# Minibinder variants against E. coli galactitol-1-phosphate 5-dehydrogenase

The target was galactitol-1-phosphate 5-dehydrogenase from Escherichia coli.

Target sequence: MKSVVNDTDGIVRVAESVIPEIKHQDEVRVKIASSGLCGSDLPRIFKNGAHYYPITLGHEFSGYIDAVGSGIDDLHPGDAVACVPLLPCFTCPECLKGFYSQCAKYDFIGSRRDGGFAEYIVVKRNQCLCTTCGYAY

Starting binder: QSLSFFAVLLRLDALFGSWSDEEFESFVEALVPALRYAYEHGVSRVEVEMDDDDDDDDDAAAFILYDDDDKEVARVDASDNKLEEIQ

This is the structural model for those sequences.
Amino acid sequence: MKSVVNDTDGIVRVAESVIPEIKHQDEVRVKIASSGLCGSDLPRIFKNGAHYYPITLGHEFSGYIDAVGSGIDDLHPGDAVACVPLLPCFTCPECLKGFYSQCAKYDFIGSRRDGGFAEYIVVKRNQCLCTTCGYAY
Amino acid sequence: QSLSFFAVLLRLDALFGSWSDEEFESFVEALVPALRYAYEHGVSRVEVEMDDDDDDDDDAAAFILYDDDDKEVARVDASDNKLEEIQ
């Protein structure tokens, strides 16, 4: 698949990679239709501010469910989704109080893992909001 | 940085599906100077101007940069990657 990566020293380029596979029952694969970039991406590009390089850009994205993990019964292939980039650990003291933005062990799409500026991404079910749920299709 | 609230929305299904590899690479190369200008000058919004069914399919893409008053202040044309200031 094609992706857009930030390489070292402010380089942004097209790259080829394998289509990601679902590894856990609570994951989904999304065929990405749109991805956003915002001001927080700029230090990663121009000030060597990323956690690693090369990194796939984009942390705000939407698309269509391509596949679902075996534990998913409320999303189906073809459903339209919008995805949030924050992945709380759900086990630290702040998460147990419901304060997910203060998670000490959080992950973040497009910052701590590869982002949505690609053909496909695998994310957790709880990062997805279905925009077409409630119809037969 | 004063740019923390702007976003660029990109139609990736159009970019990966309909463009040649050369067209797509030129578009991505134009993204860098657009984002650099946004980083250095504090613009409030960056938009992509792209072909649609009403505009003939051979129109070039561009990045359009706006200030807080929705005034265009710069653009980058994907055909030459050259940033042009409007003011």

All structures and binding effects described here were computed, and none was measured.

## 1. D13V, L31W, Y39Q

With D13V, L31W and Y39Q, predicted binding was reduced. Binder D13 had hydrogen-bonded through its backbone to target A33, while in the binder's second helix L31 had met target L37 and Y39 had covered target L42, F46 and K47. Glutamine offered less nonpolar surface than tyrosine, but the variant could not be placed reliably, leaving the cause open. The starting design remained the current lead.

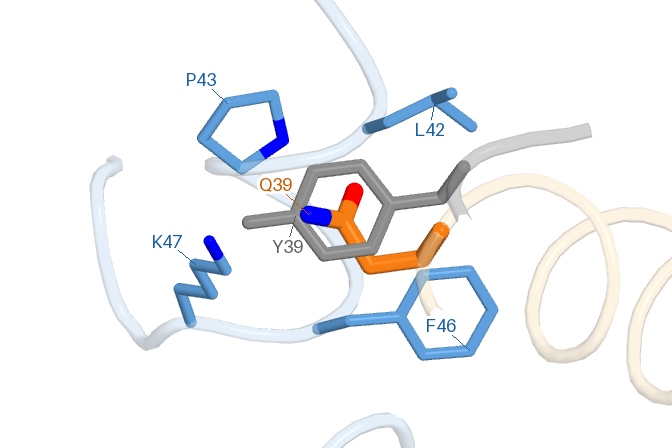
Y39Q near target L42, P43, F46 and K47, with the old side chain gray, the new one orange and target residues blue. Throughout, dashed lines are the polar contacts of just the one model drawn; the discussion ignores those that don't recur across predictions.

## 2. D13M, F16D, V32I

The modelled interface deteriorated under D13M, F16D and V32I, and no dependable pose emerged. Binder F16 had rested against target K2, A118 and E119, and binder V32 against target V12 and F46. Aspartate near E119 may have been repelled, or isoleucine may have been crowded at position 32; the mutations were not separated.

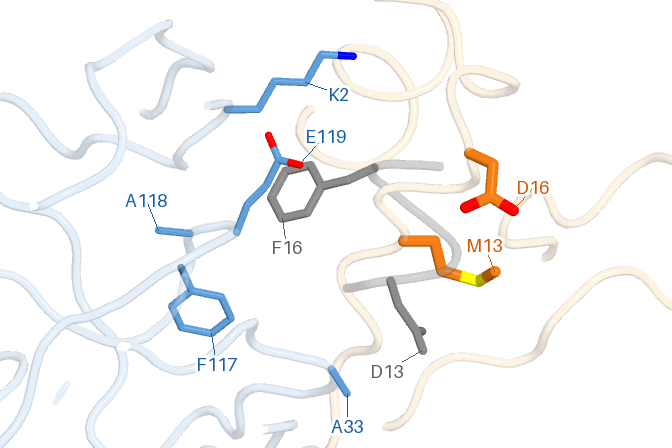
D13M and F16D near target K2, A33, F117, A118 and E119.

## 3. L35M, R36F

Combining L35M with R36F reduced predicted binding. Both original residues had leaned on F46 in the target's helix, with binder L35 also reaching target L42. The replacements were hydrophobic, yet the variant's placement was uncertain, suggesting that nonpolar character alone did not ensure a fit.

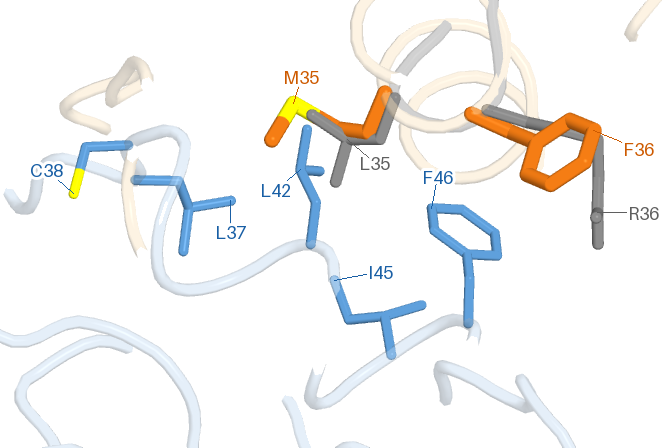
L35M and R36F near target L37, L42, I45 and F46, with the variant superimposed on the earlier design's pose.

## 4. F24T, V32F, Y39I

Predicted binding was reduced for F24T, V32F and Y39I. The variant removed the rings that had met target V4 and V14 (binder F24) and target L42, F46 and K47 (binder Y39), and added one beside target V12. Crowding at position 32 was plausible, but without a trustworthy pose it remained conjecture.

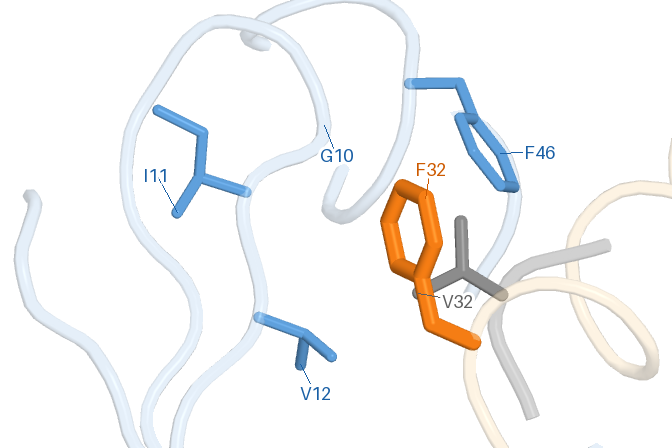
V32F near target G10, I11, V12 and F46.

## 5. A7M, L35Q, Y39N

A7M, L35Q and Y39N left predicted binding essentially unchanged. On the binder's first strand, M7 reached target G36, C38, H59 and E60, where alanine had only brushed L37 and C38. Binder Q35 merely grazed the target helix and N39 lost consistent contact. The pose shifted, and binder D13 parted from target A33. The new contacts may have offset these losses. The starting design stayed the current lead.

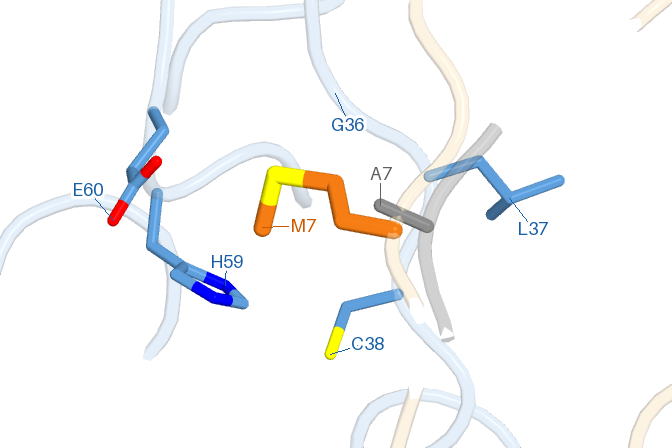
A7M near target G36, L37, C38, H59 and E60.

## 6. V8M, L9S, L12M

The modelled interface improved with V8M, L9S and L12M. Binder M8 kept its backbone hydrogen bond to target L37 and added side-chain contact there. At the start of the binder's first helix, M12 retained leucine's contacts with target A33, S35 and F117 and extended to I32 and S34. Binder S9 stayed peripheral. The long, flexible methionines probably fitted the target's strands more closely, though neither was tested alone. This variant became the current lead.

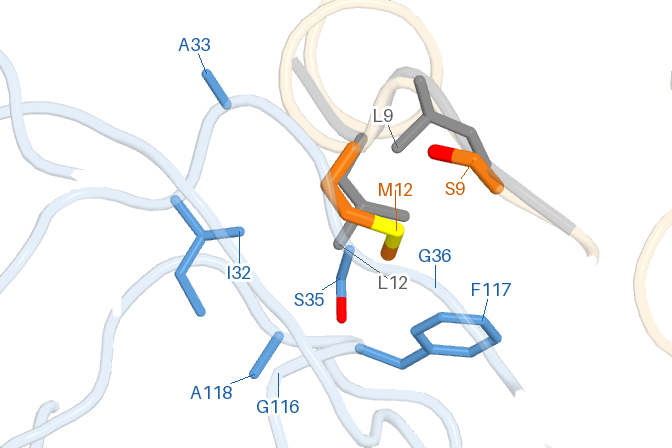
L12M and L9S near target I32, A33, S35, G36 and F117.

## 7. L35Y, R36E

L35Y with R36E sharply reduced predicted binding. In the current lead, binder L35 had nestled among target L37, L42 and F46, with binder R36 alongside F46. Tyrosine may have been too large for that recess, and glutamate both shortened position 36 and reversed its charge. No reliable pose was available to distinguish these effects.

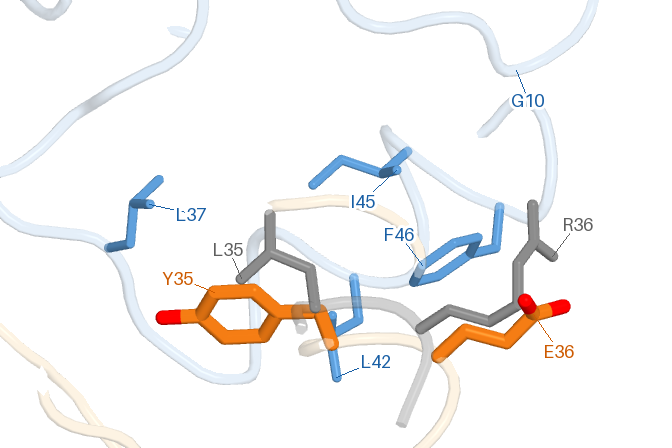
L35Y and R36E near target L37, L42, I45 and F46.

## 8. L3F, V32N

Predicted binding was improved by L3F and V32N. Binder N32 stayed against target V12 and added a hydrogen bond to its backbone, which valine's side chain could not make. Position 3, in the binder's opening loop, had no persistent target contact before or after. The compact amide was therefore the likelier contributor, and both mutations entered the current lead.

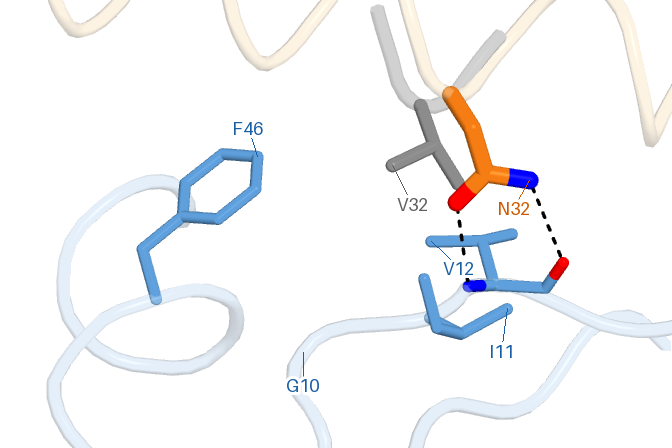
V32N near target G10, I11, V12 and F46.

## 9. E25F, N32I, Y39V

The modelled interface deteriorated severely with E25F, N32I and Y39V. Binder E25 had touched target V14, N32 had bonded to the backbone of target V12, and Y39 had covered target L42, F46 and K47. Isoleucine could not supply that bond, and valine had little of tyrosine's reach. The pose was too uncertain to apportion the loss.

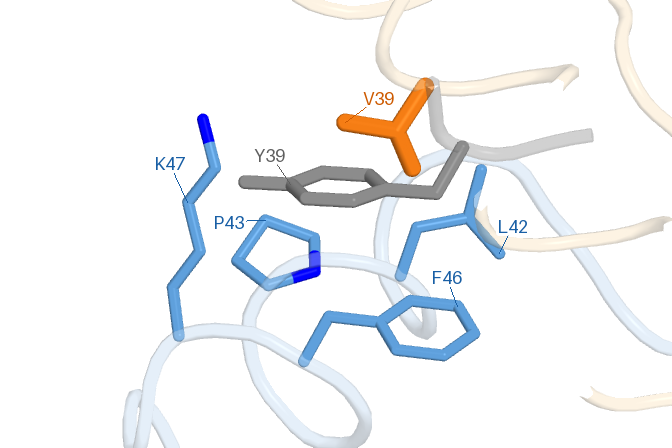
Y39V near target L42, P43, F46 and K47.

## 10. L10V, F16Q

After L10V and F16Q, predicted binding was about the same. Binder V10 preserved the backbone hydrogen bond to target S35 and the contact with target F117. Binder Q16 kept target E119 but gave up K2 and A118, while binder M12 picked up A118. The ring at position 16 thus appeared dispensable here. The current lead was retained.

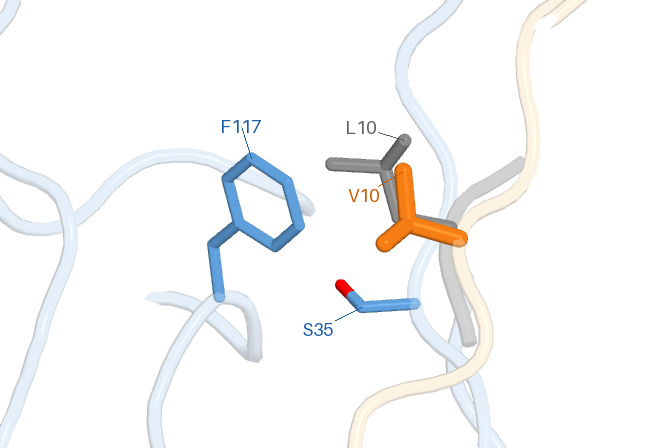
L10V near target S35 and F117.

## 11. L10H, L31M

The modelled interface neither improved nor deteriorated appreciably with L10H and L31M. Binder H10 lost leucine's hold on target S35 and F117, whereas binder M31 settled against target V12, which leucine had only skimmed. Binder F3 and F5 formed backbone hydrogen bonds to target G39 and L37, respectively, as F6 lost its bond to G39. This apparent slip in strand pairing may have compensated. Neither mutation was kept.

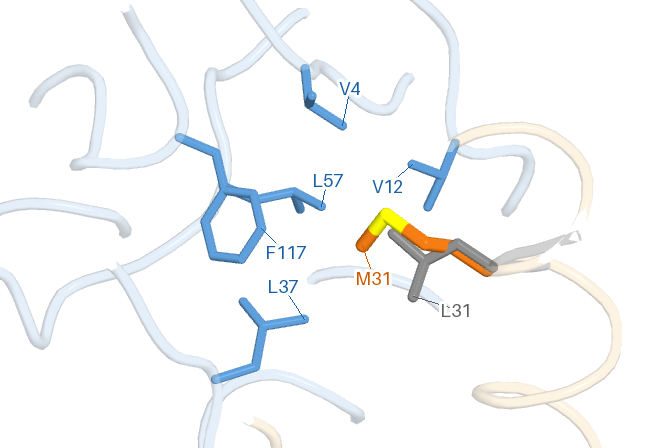
L31M near target V4, V12, L37, L57 and F117.

## 12. L10I, F24L

L10I and F24L improved predicted binding. Binder I10 maintained the contacts with target S35 and F117. The smaller L24 kept target K2 and V14 but released V4, while binder F16 gained target S3, V4 and F117. Trimming position 24 may have made room for F16, although its effect was not isolated. The pair was carried into the current lead.

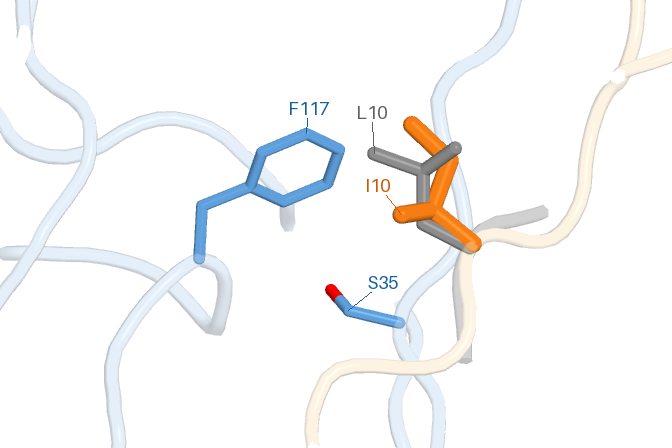
L10I near target S35 and F117.

## 13. L15K, N32Y

Predicted binding was greatly reduced by L15K and N32Y. Binder Y32 touched target V12 and F46 but lost asparagine's hydrogen bond to the V12 backbone. In the binder's first helix, K15 gave up leucine's faint contact with target V4. A bulky residue at position 32 again accompanied a loss, though a charge near the nonpolar V4 may also have been costly.

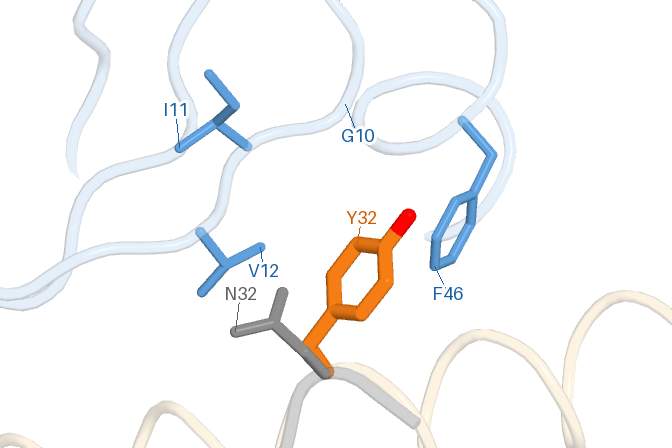
N32Y near target G10, I11, V12 and F46.

## 14. A7R, W19F, S79R

With A7R, W19F and S79R, the modelled interface improved. Binder R7 only brushed target L37, much as alanine had, and loop positions 19 and 79 had no lasting target contact in either design. Binder M12 lost its contact with target S34. The contacts did not explain the gain, but the variant became the current lead.

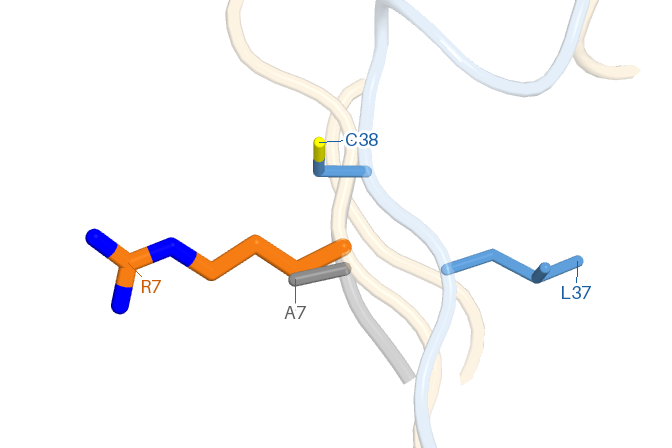
A7R near target L37 and C38.

## 15. P33I, R45Y, A78S

P33I, R45Y and A78S improved predicted binding and joined the current lead. None of these positions engaged the target before or after. Elsewhere, binder N32 added a hydrogen bond to the backbone of target G10 and binder L35 gained target L42, while binder S9 and I10 lost hydrogen bonds to target S34. Removing proline may have regularized the helix carrying N32 and L35, an inference no single mutation tested.

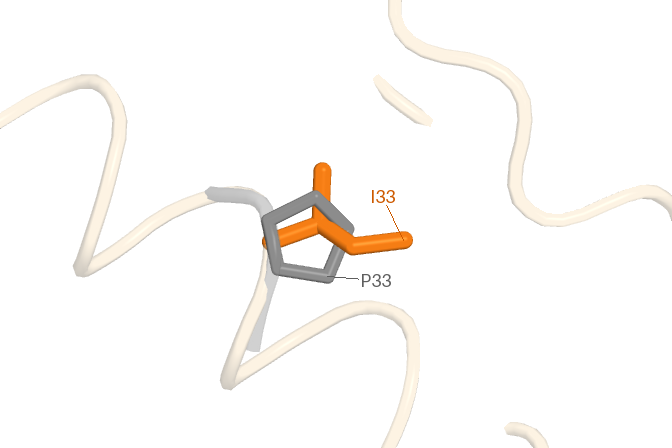
P33I, with no target residue close enough to be drawn.

## 16. F3Y, L24E, N32G

Predicted binding was effectively unchanged by F3Y, L24E and N32G. Binder Y3 lost phenylalanine's contact with target S40, and G32 forfeited the hydrogen bonds to target G10 and V12. Binder E24 traded contact with target V14 for a salt bridge to target K2, which may have compensated. Asparagine at position 32 was evidently not indispensable, and its size may have mattered as much as its bonds. The current lead stood.

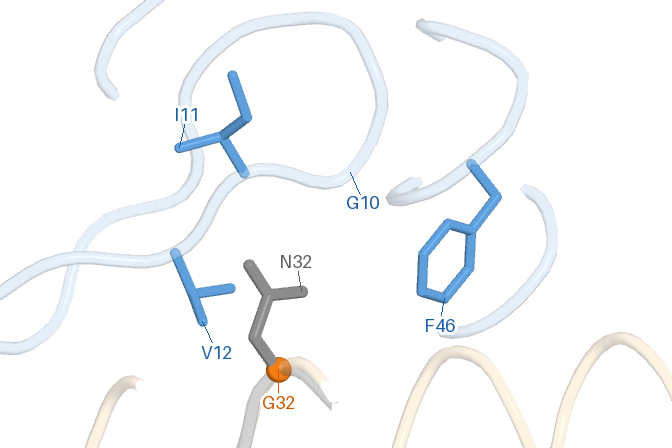
N32G near target G10, I11, V12 and F46.

## 17. E25D, E40D

Shortening two acidic side chains through E25D and E40D made little difference to predicted binding. Both lay in the binder's second helix, where position 25 still only grazed target V14 and position 40 remained uninvolved. Conserving charge at such marginal sites probably disturbed little. The mutations were not carried forward.

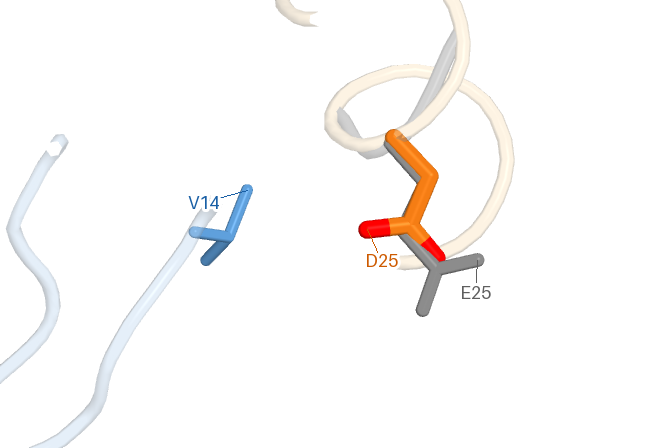
E25D near target V14.

## 18. M8R, S9I

The modelled interface deteriorated with M8R and S9I. Binder R8 lost both the backbone hydrogen bond and the nonpolar contact with target L37, while I9 pressed against target S34 and S35, which serine had only skimmed. Binder F5 took over from F6 at target C38 and G39. Arginine may have suited the site beside L37 poorly, or isoleucine may have pulled the strand out of register. The current lead was kept.

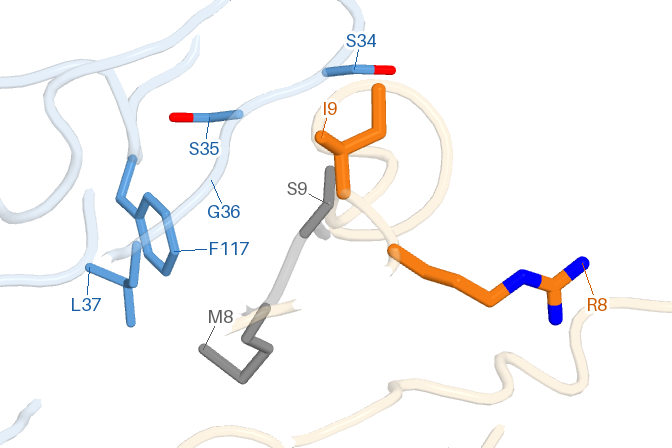
S9I and M8R near target S34, S35, G36, L37 and F117.

## Final design and what the target favors

The best design overall was variant 15, which accumulated the mutations of variants 6, 8, 12, 14 and 15. Its interface was modelled with confidence, and its predicted binding was much improved over the start.

Final binder: QSFSFFRMSIRMDALFGSFSDEELESFVEALNIALRYAYEHGVSYVEVEMDDDDDDDDDAAAFILYDDDDKEVARVDSRDNKLEEIQ

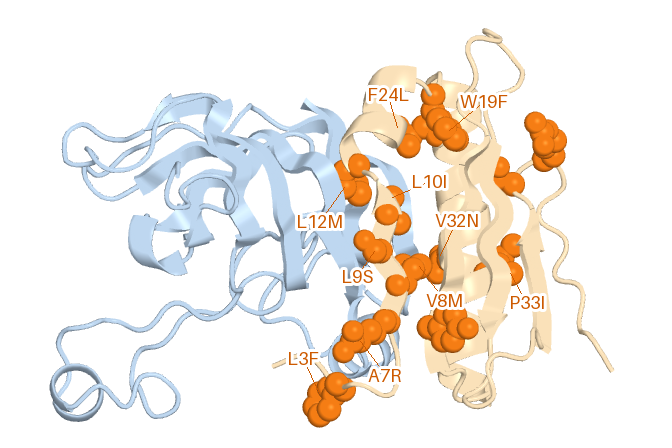
The whole final complex, with the target pale blue, the binder pale orange and side chains that differ from the start as orange spheres.

The predictions favored backbone pairing of binder positions 6, 8, 10, 12 and 13 with target G39, L37, S35 and A33. Nonpolar side chains accompanied it: phenylalanine at 6, methionine at 8 and 12, and an aliphatic residue at 10 against target F117. Binder F16 and D21 met the area around target K2, although glutamine was tolerated at 16.

Along the binder's second helix, the predictions favored L24 and V28 against the target strand holding V14, a compact residue at 32, preferably asparagine, and isoleucine over the original proline at 33 as part of a combined change. Binder L35, R36 and Y39 covered the target helix around L42 and F46. No variant altering those residues improved, though Q35 and N39 were tolerated with M7 in a shifted pose.

The predictions argued against isoleucine or aromatic residues at 32, tyrosine at 35 paired with glutamate at 36, and arginine at 8 paired with isoleucine at 9. All were tested alongside other mutations, so their individual costs remained uncertain.